# Mutating a nanobody against a Bacteroidota plasmid stabilization protein

The target, a plasmid stabilization protein from Bacteroidota: MVKRKIEWSSQSKADLSNILEFFYIRNGSKTYSNKLNSKLRKAIRLLSKHPLIGIQSDVENIRAIIEGDYAIFYQIVEGTIRIITIWDCRQNPDNLTIKK

The starting binder, a 126-residue nanobody: EVQLVESGGGLVQPGGSLRLSCAASGRTISSYYLAWYRQAPGKGRELVAGISDDGSTYYADSVKGRFTISRDNAKNTLYLQMNSLRPEDTAVYYCAAFRLRVSRGEGIKLGLTSYWGQGTLVTVSS

The predicted pose of the binder on its target:
């Protein structure tokens, strides 16, 4: 079975960094941020072998998985899973526009 | 708005079978991606199985070959047939319905609508 490569968009790198920094600053320690990072990255690594586990959209190659309070949006391309963005589902669960 | 209500949970011996049902009300769910998640004590909620509006299915490796997800759009109901149950299948099982929208214009618009049921407990024990 061929595993797909995981690539992070600039937006998704920023999203993860912002999420982890928020909890680090709020909590005064990295304990929760490290656990959350591990959970999110584990969920993303699963997509390498199982790209179709995510919620299908009306755009064939774009899907999402849910991990805790976060939705991880990704795109399936040849040889690659591209992580598009990571949402906090509590803040804007229904709509988001990602600009070019 | 969609309301989801699970049923069919209970106590069963290892090797046994259960069938979970998820009745939807408020709207038809024929256009939704439907899924079963489970949460064991002290663990995070995990995806068990999913089924798209066109009938395509996905299963977690831990349940593949033992569990079958299905939908009956006429009855507005999602099912999970669980065979060859093991103690590690013990969890609260949740039904979920999702609609992921993606459109293109001046950028990529993403929308996710989600509904969750209250859960039904499955215990696999001697």
């Amino acid at each position: 079975m061929v595993k797909r490569k995981i690539e992070w968009s600039s937006q998704s790198k920023a999203d993860l960094s912002n999420i982890l920094e928020f909890f680090y600053i709020r909590n005064g320690s990295k304990t929760y941020s490290n656990k959350l990072n591990s959970k999110l990255r584990k969920a993303i690594r699963l997509l390498s072998k199982h790209p179709l586990i995510g919620i299908q959209s009306d755009v064939e190659n774009i899907r999402a998985i849910i991990e805790g309070d976060y939705a991880i949006f990704y795109q399936i391309v040849e040889g690659t899973i591209r992580i598009i963005t990571i949402w906090d589902c509590r803040q804007n669960p229904d709509n988001l526009t990602i600009k070019k | 708005e969609v309301q989801l209500v699970e049923s069919g949970g209970g106590l069963v011996q290892p090797g046994g079978s259960l069938r979970l049902s998820c009745a939807a009300s408020g709207r038809t769910i024929s256009s939704y991606y439907l899924a079963w998640y489970r949460q064991a004590p002290g663990k995070g909620r995990e995806l068990v199985a999913g089924i798209s509006d066109d009938g395509s299915t996905y299963y977690a490796d831990s349940v593949k070959g033992r569990f079958t997800i299905s939908r009956d759009n006429a009855k507005n109901t999602l099912y999970l047939q669980m065979n060859s149950l093991r103690p590690e299948d013990t969890a609260v099982y949740y039904c979920a319905a999702f609609r992921l929208r993606v459109s293109r214009g001046e950028g990529i618009k993403l929308g996710l609508t989600s509904y969750w049921g209250q859960g039904t407990l499955v215990t696999v024990s001697s």

The starting site combined hydrophobic target residues, including Ile53, Ile55, Ile66, Phe73 and Trp87, with exposed backbone at Asp58 and along the C-terminal tail. The nanobody's CDR3 made most of the contacts, through Phe98, Leu100, Val102 and residues 108 to 110, while its Tyr33 (CDR1) and Tyr58 (CDR2) met the loop around target Ile53. Numbering is sequential along each chain, not by an antibody scheme.

All structures and effects on binding here were computed, and none was measured. Each mutant was built on the best design so far, the current lead, and compared with it.

## Phe98 to Tyr, Gly107 to Thr and Lys109 to Thr

Relative to the starting design, these mutations weakened the predicted association. Binder Phe98 had rested on target Ile55 and Ile66, whereas tyrosine only grazed Ile55, and binder Val102 lost its backbone hydrogen bond to target Asp58. Both threonines kept their predecessors' tail contacts. A hydroxyl beside two isoleucines was a plausible culprit, though this mutant did not isolate it.

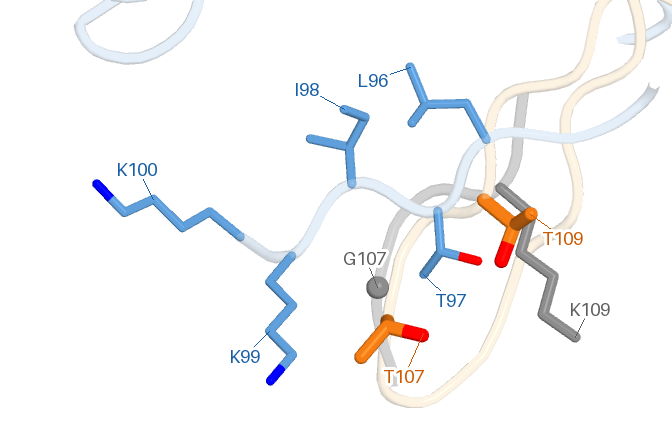
Lys109 to Thr and Gly107 to Thr, with old side chains in gray, new ones in orange and target Leu96 through Lys100 in blue. Only one of the repeated predictions is pictured each time, with dashes for its possible hydrogen bonds; the text counts only contacts that most of the models share.

## Ser31 to Thr, Lys109 to Thr and Gly111 to Asp

This mutant was classed as affinity-enhancing in the prediction and became the current lead. Its new side chains made only light contacts: Thr31 with target Gln56, and Thr109 and Asp111 with the tail. Elsewhere, binder Leu100 gained a backbone hydrogen bond to target Asp58, and binder Arg101 settled against the same residue. The benefit may have come from better seating of CDR3.

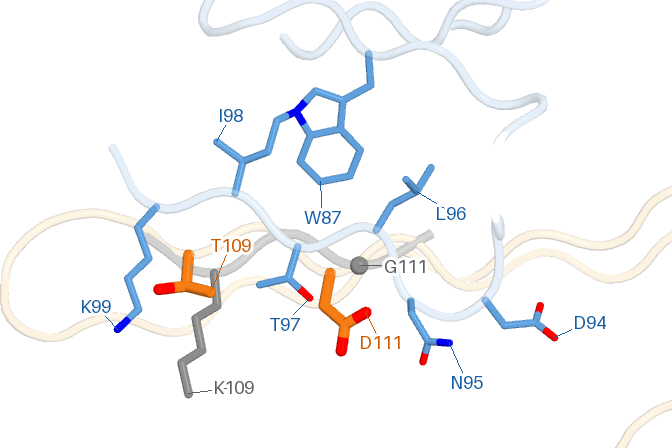
Lys109 to Thr and Gly111 to Asp, with target Trp87 and Asp94 through Lys99.

## Thr109 to Lys and Asp111 to Gly

Compared with the current lead, these reversions produced looser predicted binding. Lys109 still brushed the tail, Gly111 only skimmed target Trp87, and binder Arg101 came off target Asp58. Since Thr31 stayed, at least one of the two CDR3 mutations had evidently been contributing.

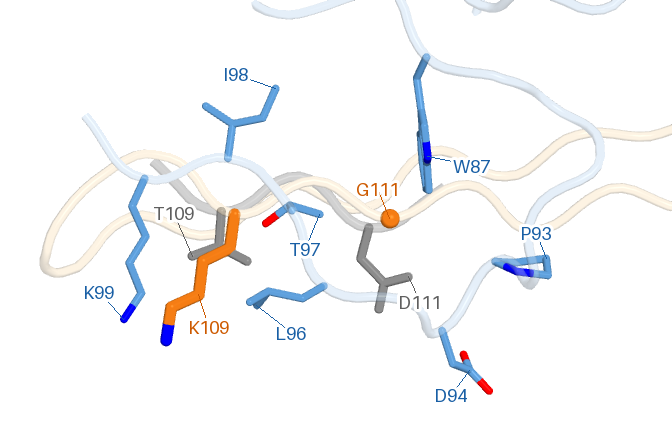
Thr109 to Lys and Asp111 to Gly, with target Trp87, Asp94 and Leu96 through Lys99.

## Ile108 to Gln and Ser114 to Ala

The binder bearing these mutations was predicted to engage about as tightly as the current lead, which was kept. Ile108 had leaned on target Ile62 and hydrogen-bonded to the backbone of target Lys100; glutamine retained only a faint touch on Ile62. Ala114 gave up a marginal contact with target Asp94. Neither original side chain appeared essential.

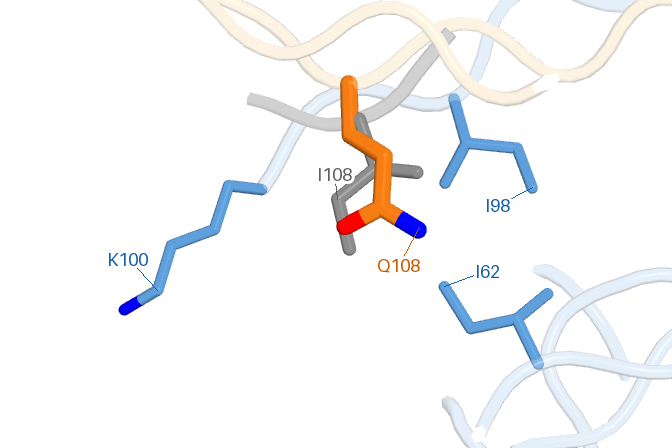
Ile108 to Gln, with target Ile62, Ile98 and Lys100.

## Phe98 to Tyr

In this mutant, the modelled interaction was weakened. The ring still lay against target Ile55 and Ile66, and binder Thr109 gained contact with target Asn95. However, binder Tyr37 and Tyr58 lost their packing on target Ile66 and Leu46, respectively. A hydroxyl is costly to bury without a partner, and accommodating it may have disturbed the surrounding fit.

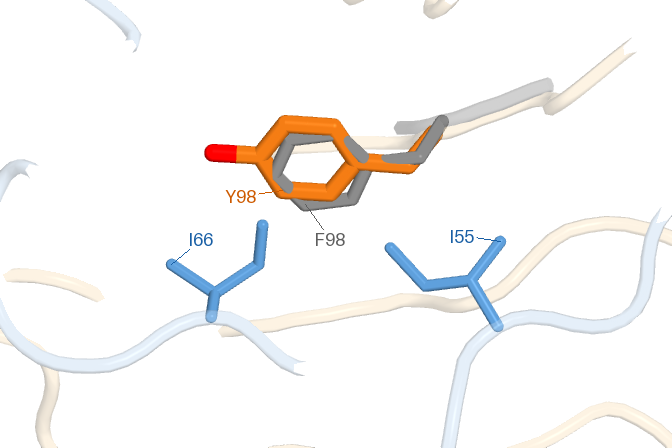
Phe98 to Tyr, with target Ile55 and Ile66.

## Leu112 to Ala and Ser114 to Arg

Relative to the current lead, this pair greatly weakened the predicted association, leaving no reliable model of the complex. Leu112 had contacted target Phe73 and paired with the backbone of target Leu96, while Ser114 had hardly reached target Asp94. Lost hydrophobic bulk, a poorly accommodated arginine or both could have been responsible.

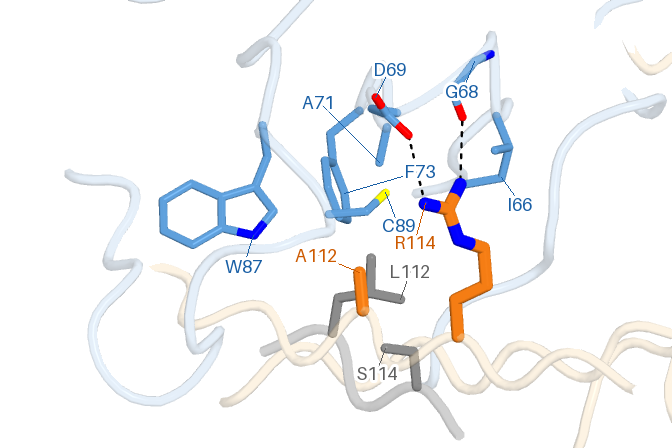
Leu112 to Ala and Ser114 to Arg, with target Ile66, Ala71, Phe73 and Trp87.

## Thr31 to Ser and Phe98 to Val

The prediction classed this mutant as strongly affinity-reducing, and the binder could not be placed with confidence. Thr31 had only brushed target Gln56, whereas Phe98 had covered target Ile55 and Ile66. Valine's short reach was the likelier cause, although it was not tested alone.

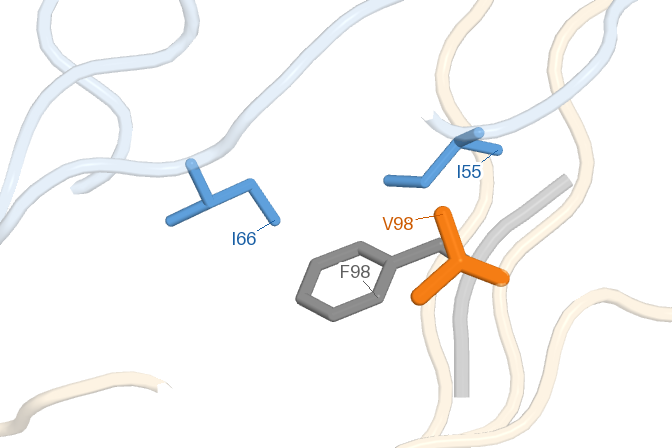
Phe98 to Val, with target Ile55 and Ile66.

## Ser52 to Leu, Thr109 to Asp and Ser114 to His

These mutations produced far looser predicted binding than the current lead, with no dependable binding mode. All three original residues had been peripheral, Ser52 by target Gln56 and the others by the tail. Such slight contacts did not explain so large a loss.

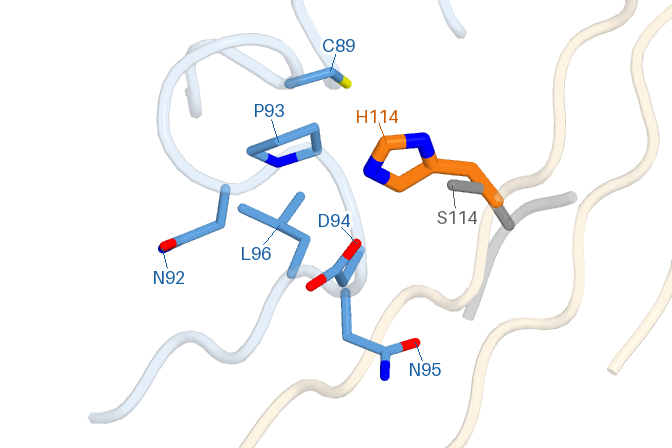
Ser114 to His, with target Cys89 and Asn92 through Leu96.

## Thr109 to Arg

The binder bearing Arg109 was expected to engage about as tightly as the current lead and was not adopted. Arginine lay against target Thr97, which threonine had only grazed, but brought a positive charge close to target Lys99. Packing and repulsion may have cancelled out.

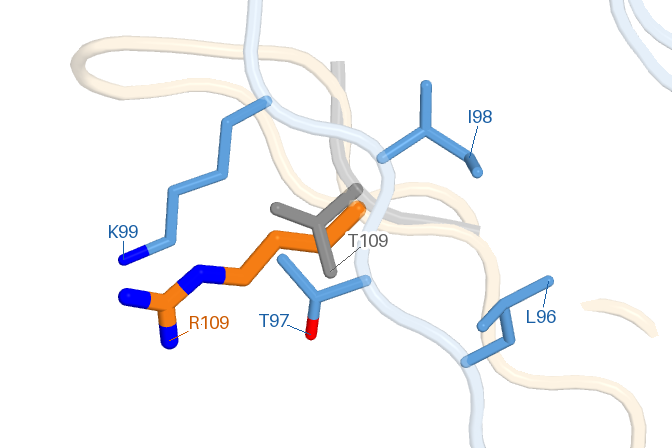
Thr109 to Arg, with target Leu96 through Lys99.

## Arg104 to Leu and Leu110 to Phe

In this mutant, the computed interaction was strengthened, and both mutations were carried forward. Leu104 packed against target Val59, which arginine had scarcely touched. Leu110 had sat on target Phe73 and Trp87; phenylalanine instead reached Phe73, Ile84, Thr85 and Ile98, and its backbone hydrogen bond moved from target Ile98 to Leu96. Both changes plausibly buried more nonpolar surface, so the credit could not be split.

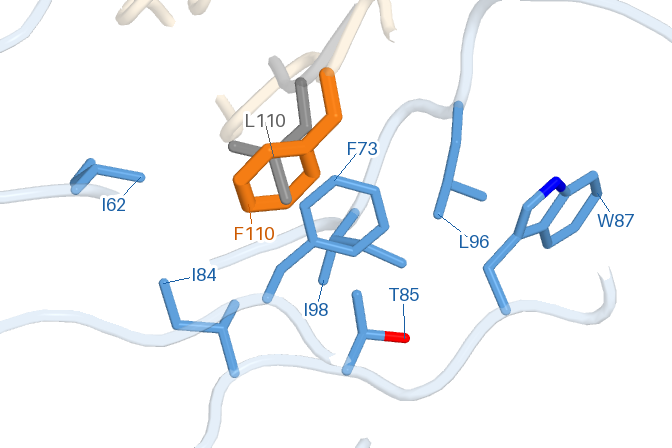
Leu110 to Phe, with target Phe73, Ile84, Thr85, Trp87, Leu96 and Ile98.

## Gly107 to Thr

Relative to the new lead, this mutation did not appreciably alter the predicted association and was dropped. Faint contacts with target Ile98 and Lys99 gave way to one with Lys100. Binder Thr109 lost a hydrogen bond to target Thr97, and binder Asp111 left target Asn95, suggesting that those contacts mattered little.

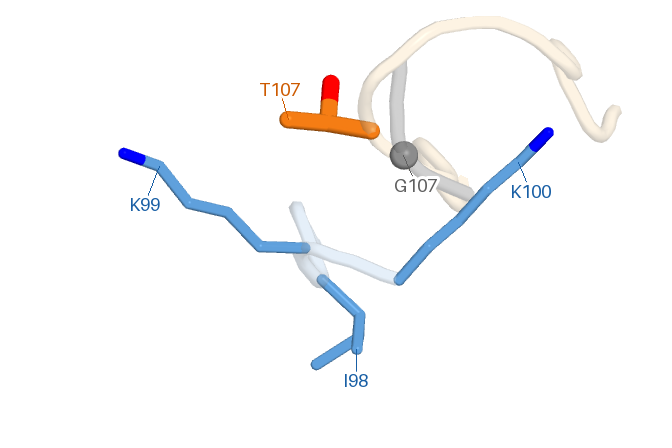
Gly107 to Thr, with target Ile98, Lys99 and Lys100.

## Leu100 to Ile

This mutant was predicted to be affinity-reducing. Isoleucine kept the backbone bond to target Asp58 and the contacts with Ser57 and Phe73, but traded target Arg63 for Ile55 and Ala64. Binder Tyr37 and Leu112 also lost their packing on target Ile66 and Phe73, respectively. Since both side chains are hydrophobic, branching nearer the backbone was probably the problem.

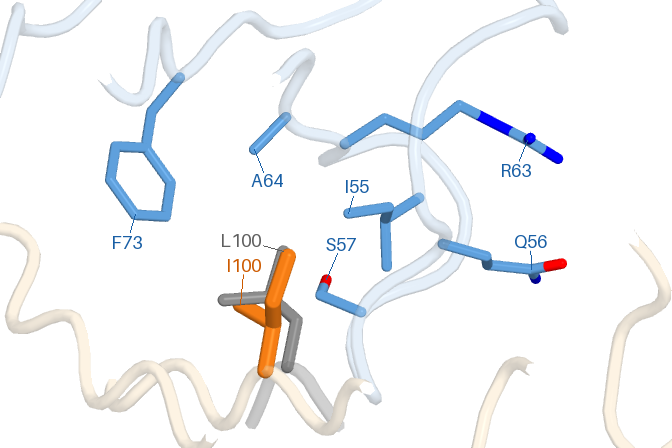
Leu100 to Ile, with target Ile55, Ser57, Arg63, Ala64 and Phe73.

## Tyr58 to Val, Gly105 to Leu and Ile108 to Val

These mutations produced roughly equivalent predicted binding, so the current lead stayed. Val58 still met target Ile53, position 105 still had no steady contact, and Val108 exchanged a backbone bond with target Ile98 for a light touch on Lys100. The binder shifted and shed further tail contacts, including Phe110's backbone bond to target Leu96. The contacts did not reveal what offset those losses.

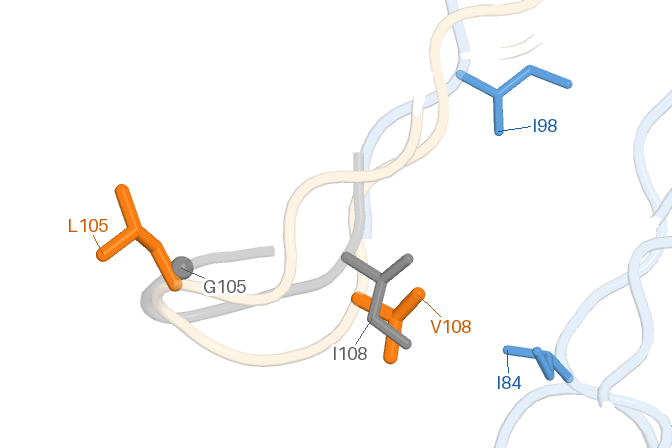
Ile108 to Val and Gly105 to Leu, with target Ile84 and Ile98.

## Leu100 to Gln, Phe110 to Ile and Asp111 to His

The binder bearing this trio was predicted to engage less tightly than the current lead. Gln100 hydrogen-bonded to the backbone of target Ile55 but lost the Asp58 bond and the Arg63 contact. Ile110 kept target Phe73 and picked up Trp87 while giving up Ile84, Thr85 and Ile98. His111 stayed on target Asn95. Added polarity at 100 and reduced bulk at 110 were both plausible causes.

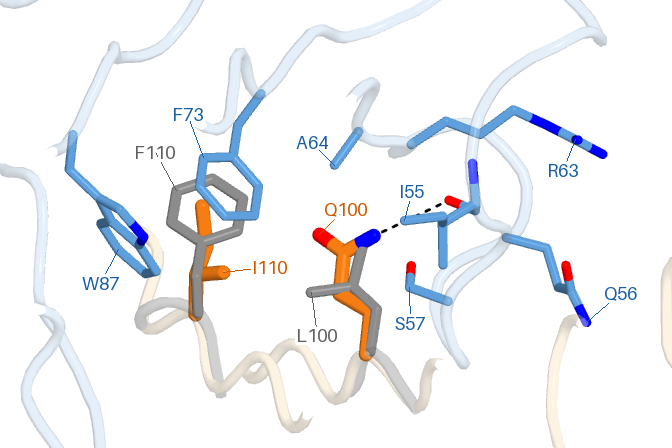
Leu100 to Gln and Phe110 to Ile, with target Ile55, Ser57, Arg63, Phe73 and Trp87.

## Phe98 to Trp, Glu106 to Trp and Thr113 to Arg

In this mutant, the modelled interaction was preserved, and the lead was unchanged. Trp98 covered target Ile55 and Ile66 as phenylalanine had, suggesting room for a larger aromatic ring. Trp106 lost a faint contact with target Lys100, while Arg113 only just reached target Asp94.

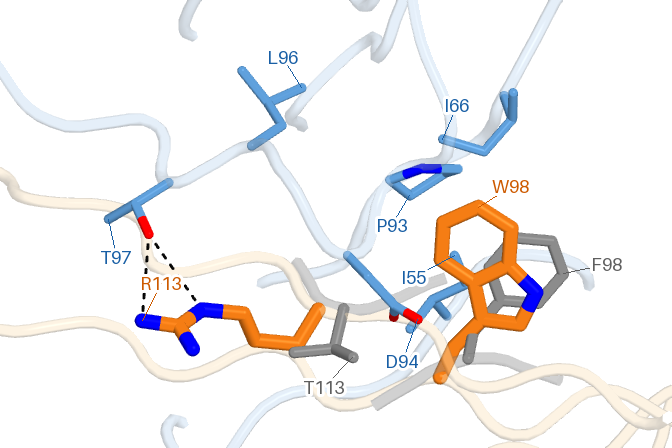
Phe98 to Trp and Thr113 to Arg, with target Ile55, Ile66, Pro93 and Asp94.

## Val102 to Ile

Relative to the current lead, this mutation weakened the predicted association. Isoleucine retained valine's contacts with target Ser57, Val59 and Ile62 and its backbone bond to Asp58. Binder Thr109 gained contact with target Asn95, but binder Leu104 came off target Val59. The extra carbon may have crowded this part of CDR3.

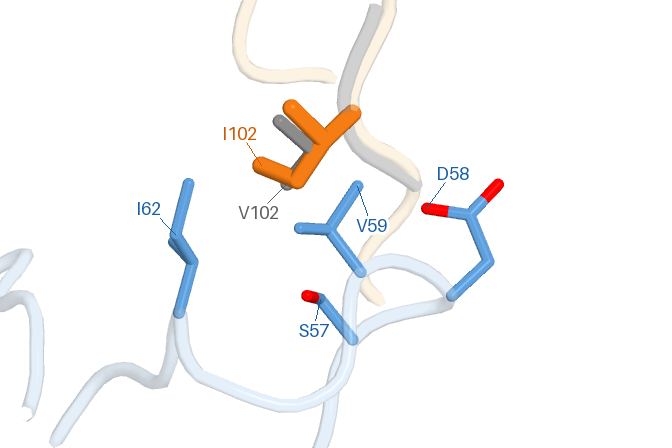
Val102 to Ile, with target Ser57, Asp58, Val59 and Ile62.

## Leu104 to Val, Thr109 to Leu and Asp111 to Phe

This mutant was computed to be affinity-neutral and was not kept. Val104 no longer reached target Val59, Leu109 lost the hydrogen bond to target Thr97, and Phe111 moved off target Asn95. Binder Ile108 and Phe110 also lost their backbone bonds to the tail. Why this cost so little was unclear from the contacts.

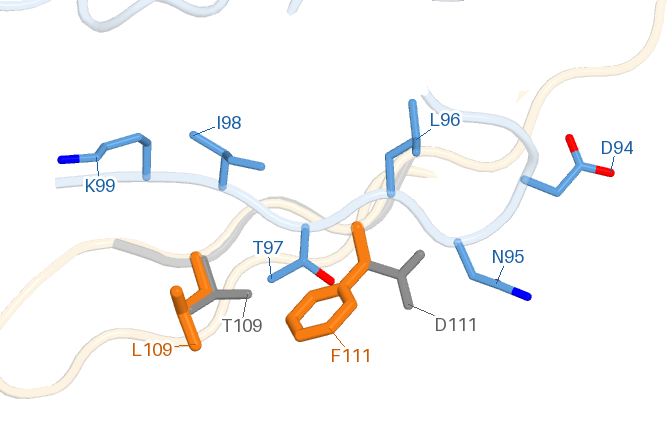
Thr109 to Leu and Asp111 to Phe, with target Asp94 through Lys99.

## Tyr58 to Arg

Compared with the current lead, this CDR2 mutation produced tighter predicted binding and was adopted. Arginine kept tyrosine's contact with target Ile53, adding a hydrogen bond to the backbone of target Ile66 and a salt bridge with target Glu67. Its long stem apparently stood in for the ring while its charged tip reached polar partners. Nearby, binder Ser52 and Asp54 engaged target Leu52, and binder Asp53 met target Gln56. These gains seemingly outweighed the loss of packing by binder Tyr37 and Leu112 on target Ile66 and Phe73.

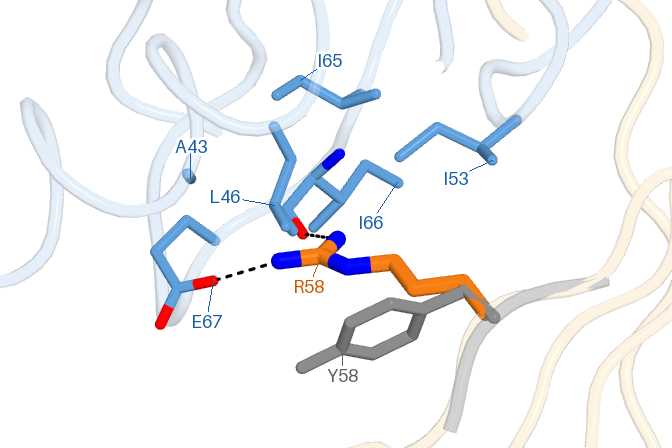
Tyr58 to Arg, with the old binder laid onto the new pose beside target Ile53, Ile66 and Glu67.

## The resulting design

The best design overall: EVQLVESGGGLVQPGGSLRLSCAASGRTISTYYLAWYRQAPGKGRELVAGISDDGSTRYADSVKGRFTISRDNAKNTLYLQMNSLRPEDTAVYYCAAFRLRVSLGEGITFDLTSYWGQGTLVTVSS

It carried Ser31 to Thr, Tyr58 to Arg, Arg104 to Leu, Lys109 to Thr, Leu110 to Phe and Gly111 to Asp. Its predicted binding was far better than the starting design's, and its interface was modelled with confidence.

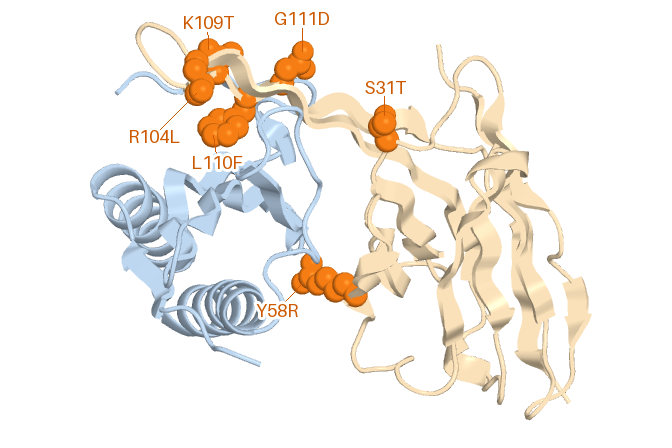
The whole final complex, with the target in pale blue, the binder in pale orange and side chains that differ from the start as orange spheres.

## What this target wants from a binder

The predictions favored a hydrophobic CDR3 with closely matched shapes. That meant a nonpolar aromatic at binder position 98 over target Ile55 and Ile66, plus leucine at 100 and valine at 102, both hydrogen-bonding through their backbones to target Asp58. They also favored Phe110 in the patch around target Phe73 and Ile84, introduced together with Leu104. In CDR2, they preferred arginine at 58, which could both pack against target Ile53 and pair with target Glu67.

Along the target's tail, binder Thr109 and Asp111 helped as a pair, although positions 107, 108, 109 and 111 each accepted other side chains.

The predictions argued against tyrosine at binder position 98 and isoleucine at 100 or 102, each a seemingly conservative change that hurt on its own. The largest predicted losses came from Val98 with Ser31, Ala112 with Arg114, and Leu52 with Asp109 and His114, so those are best avoided as combinations, with individual blame unresolved.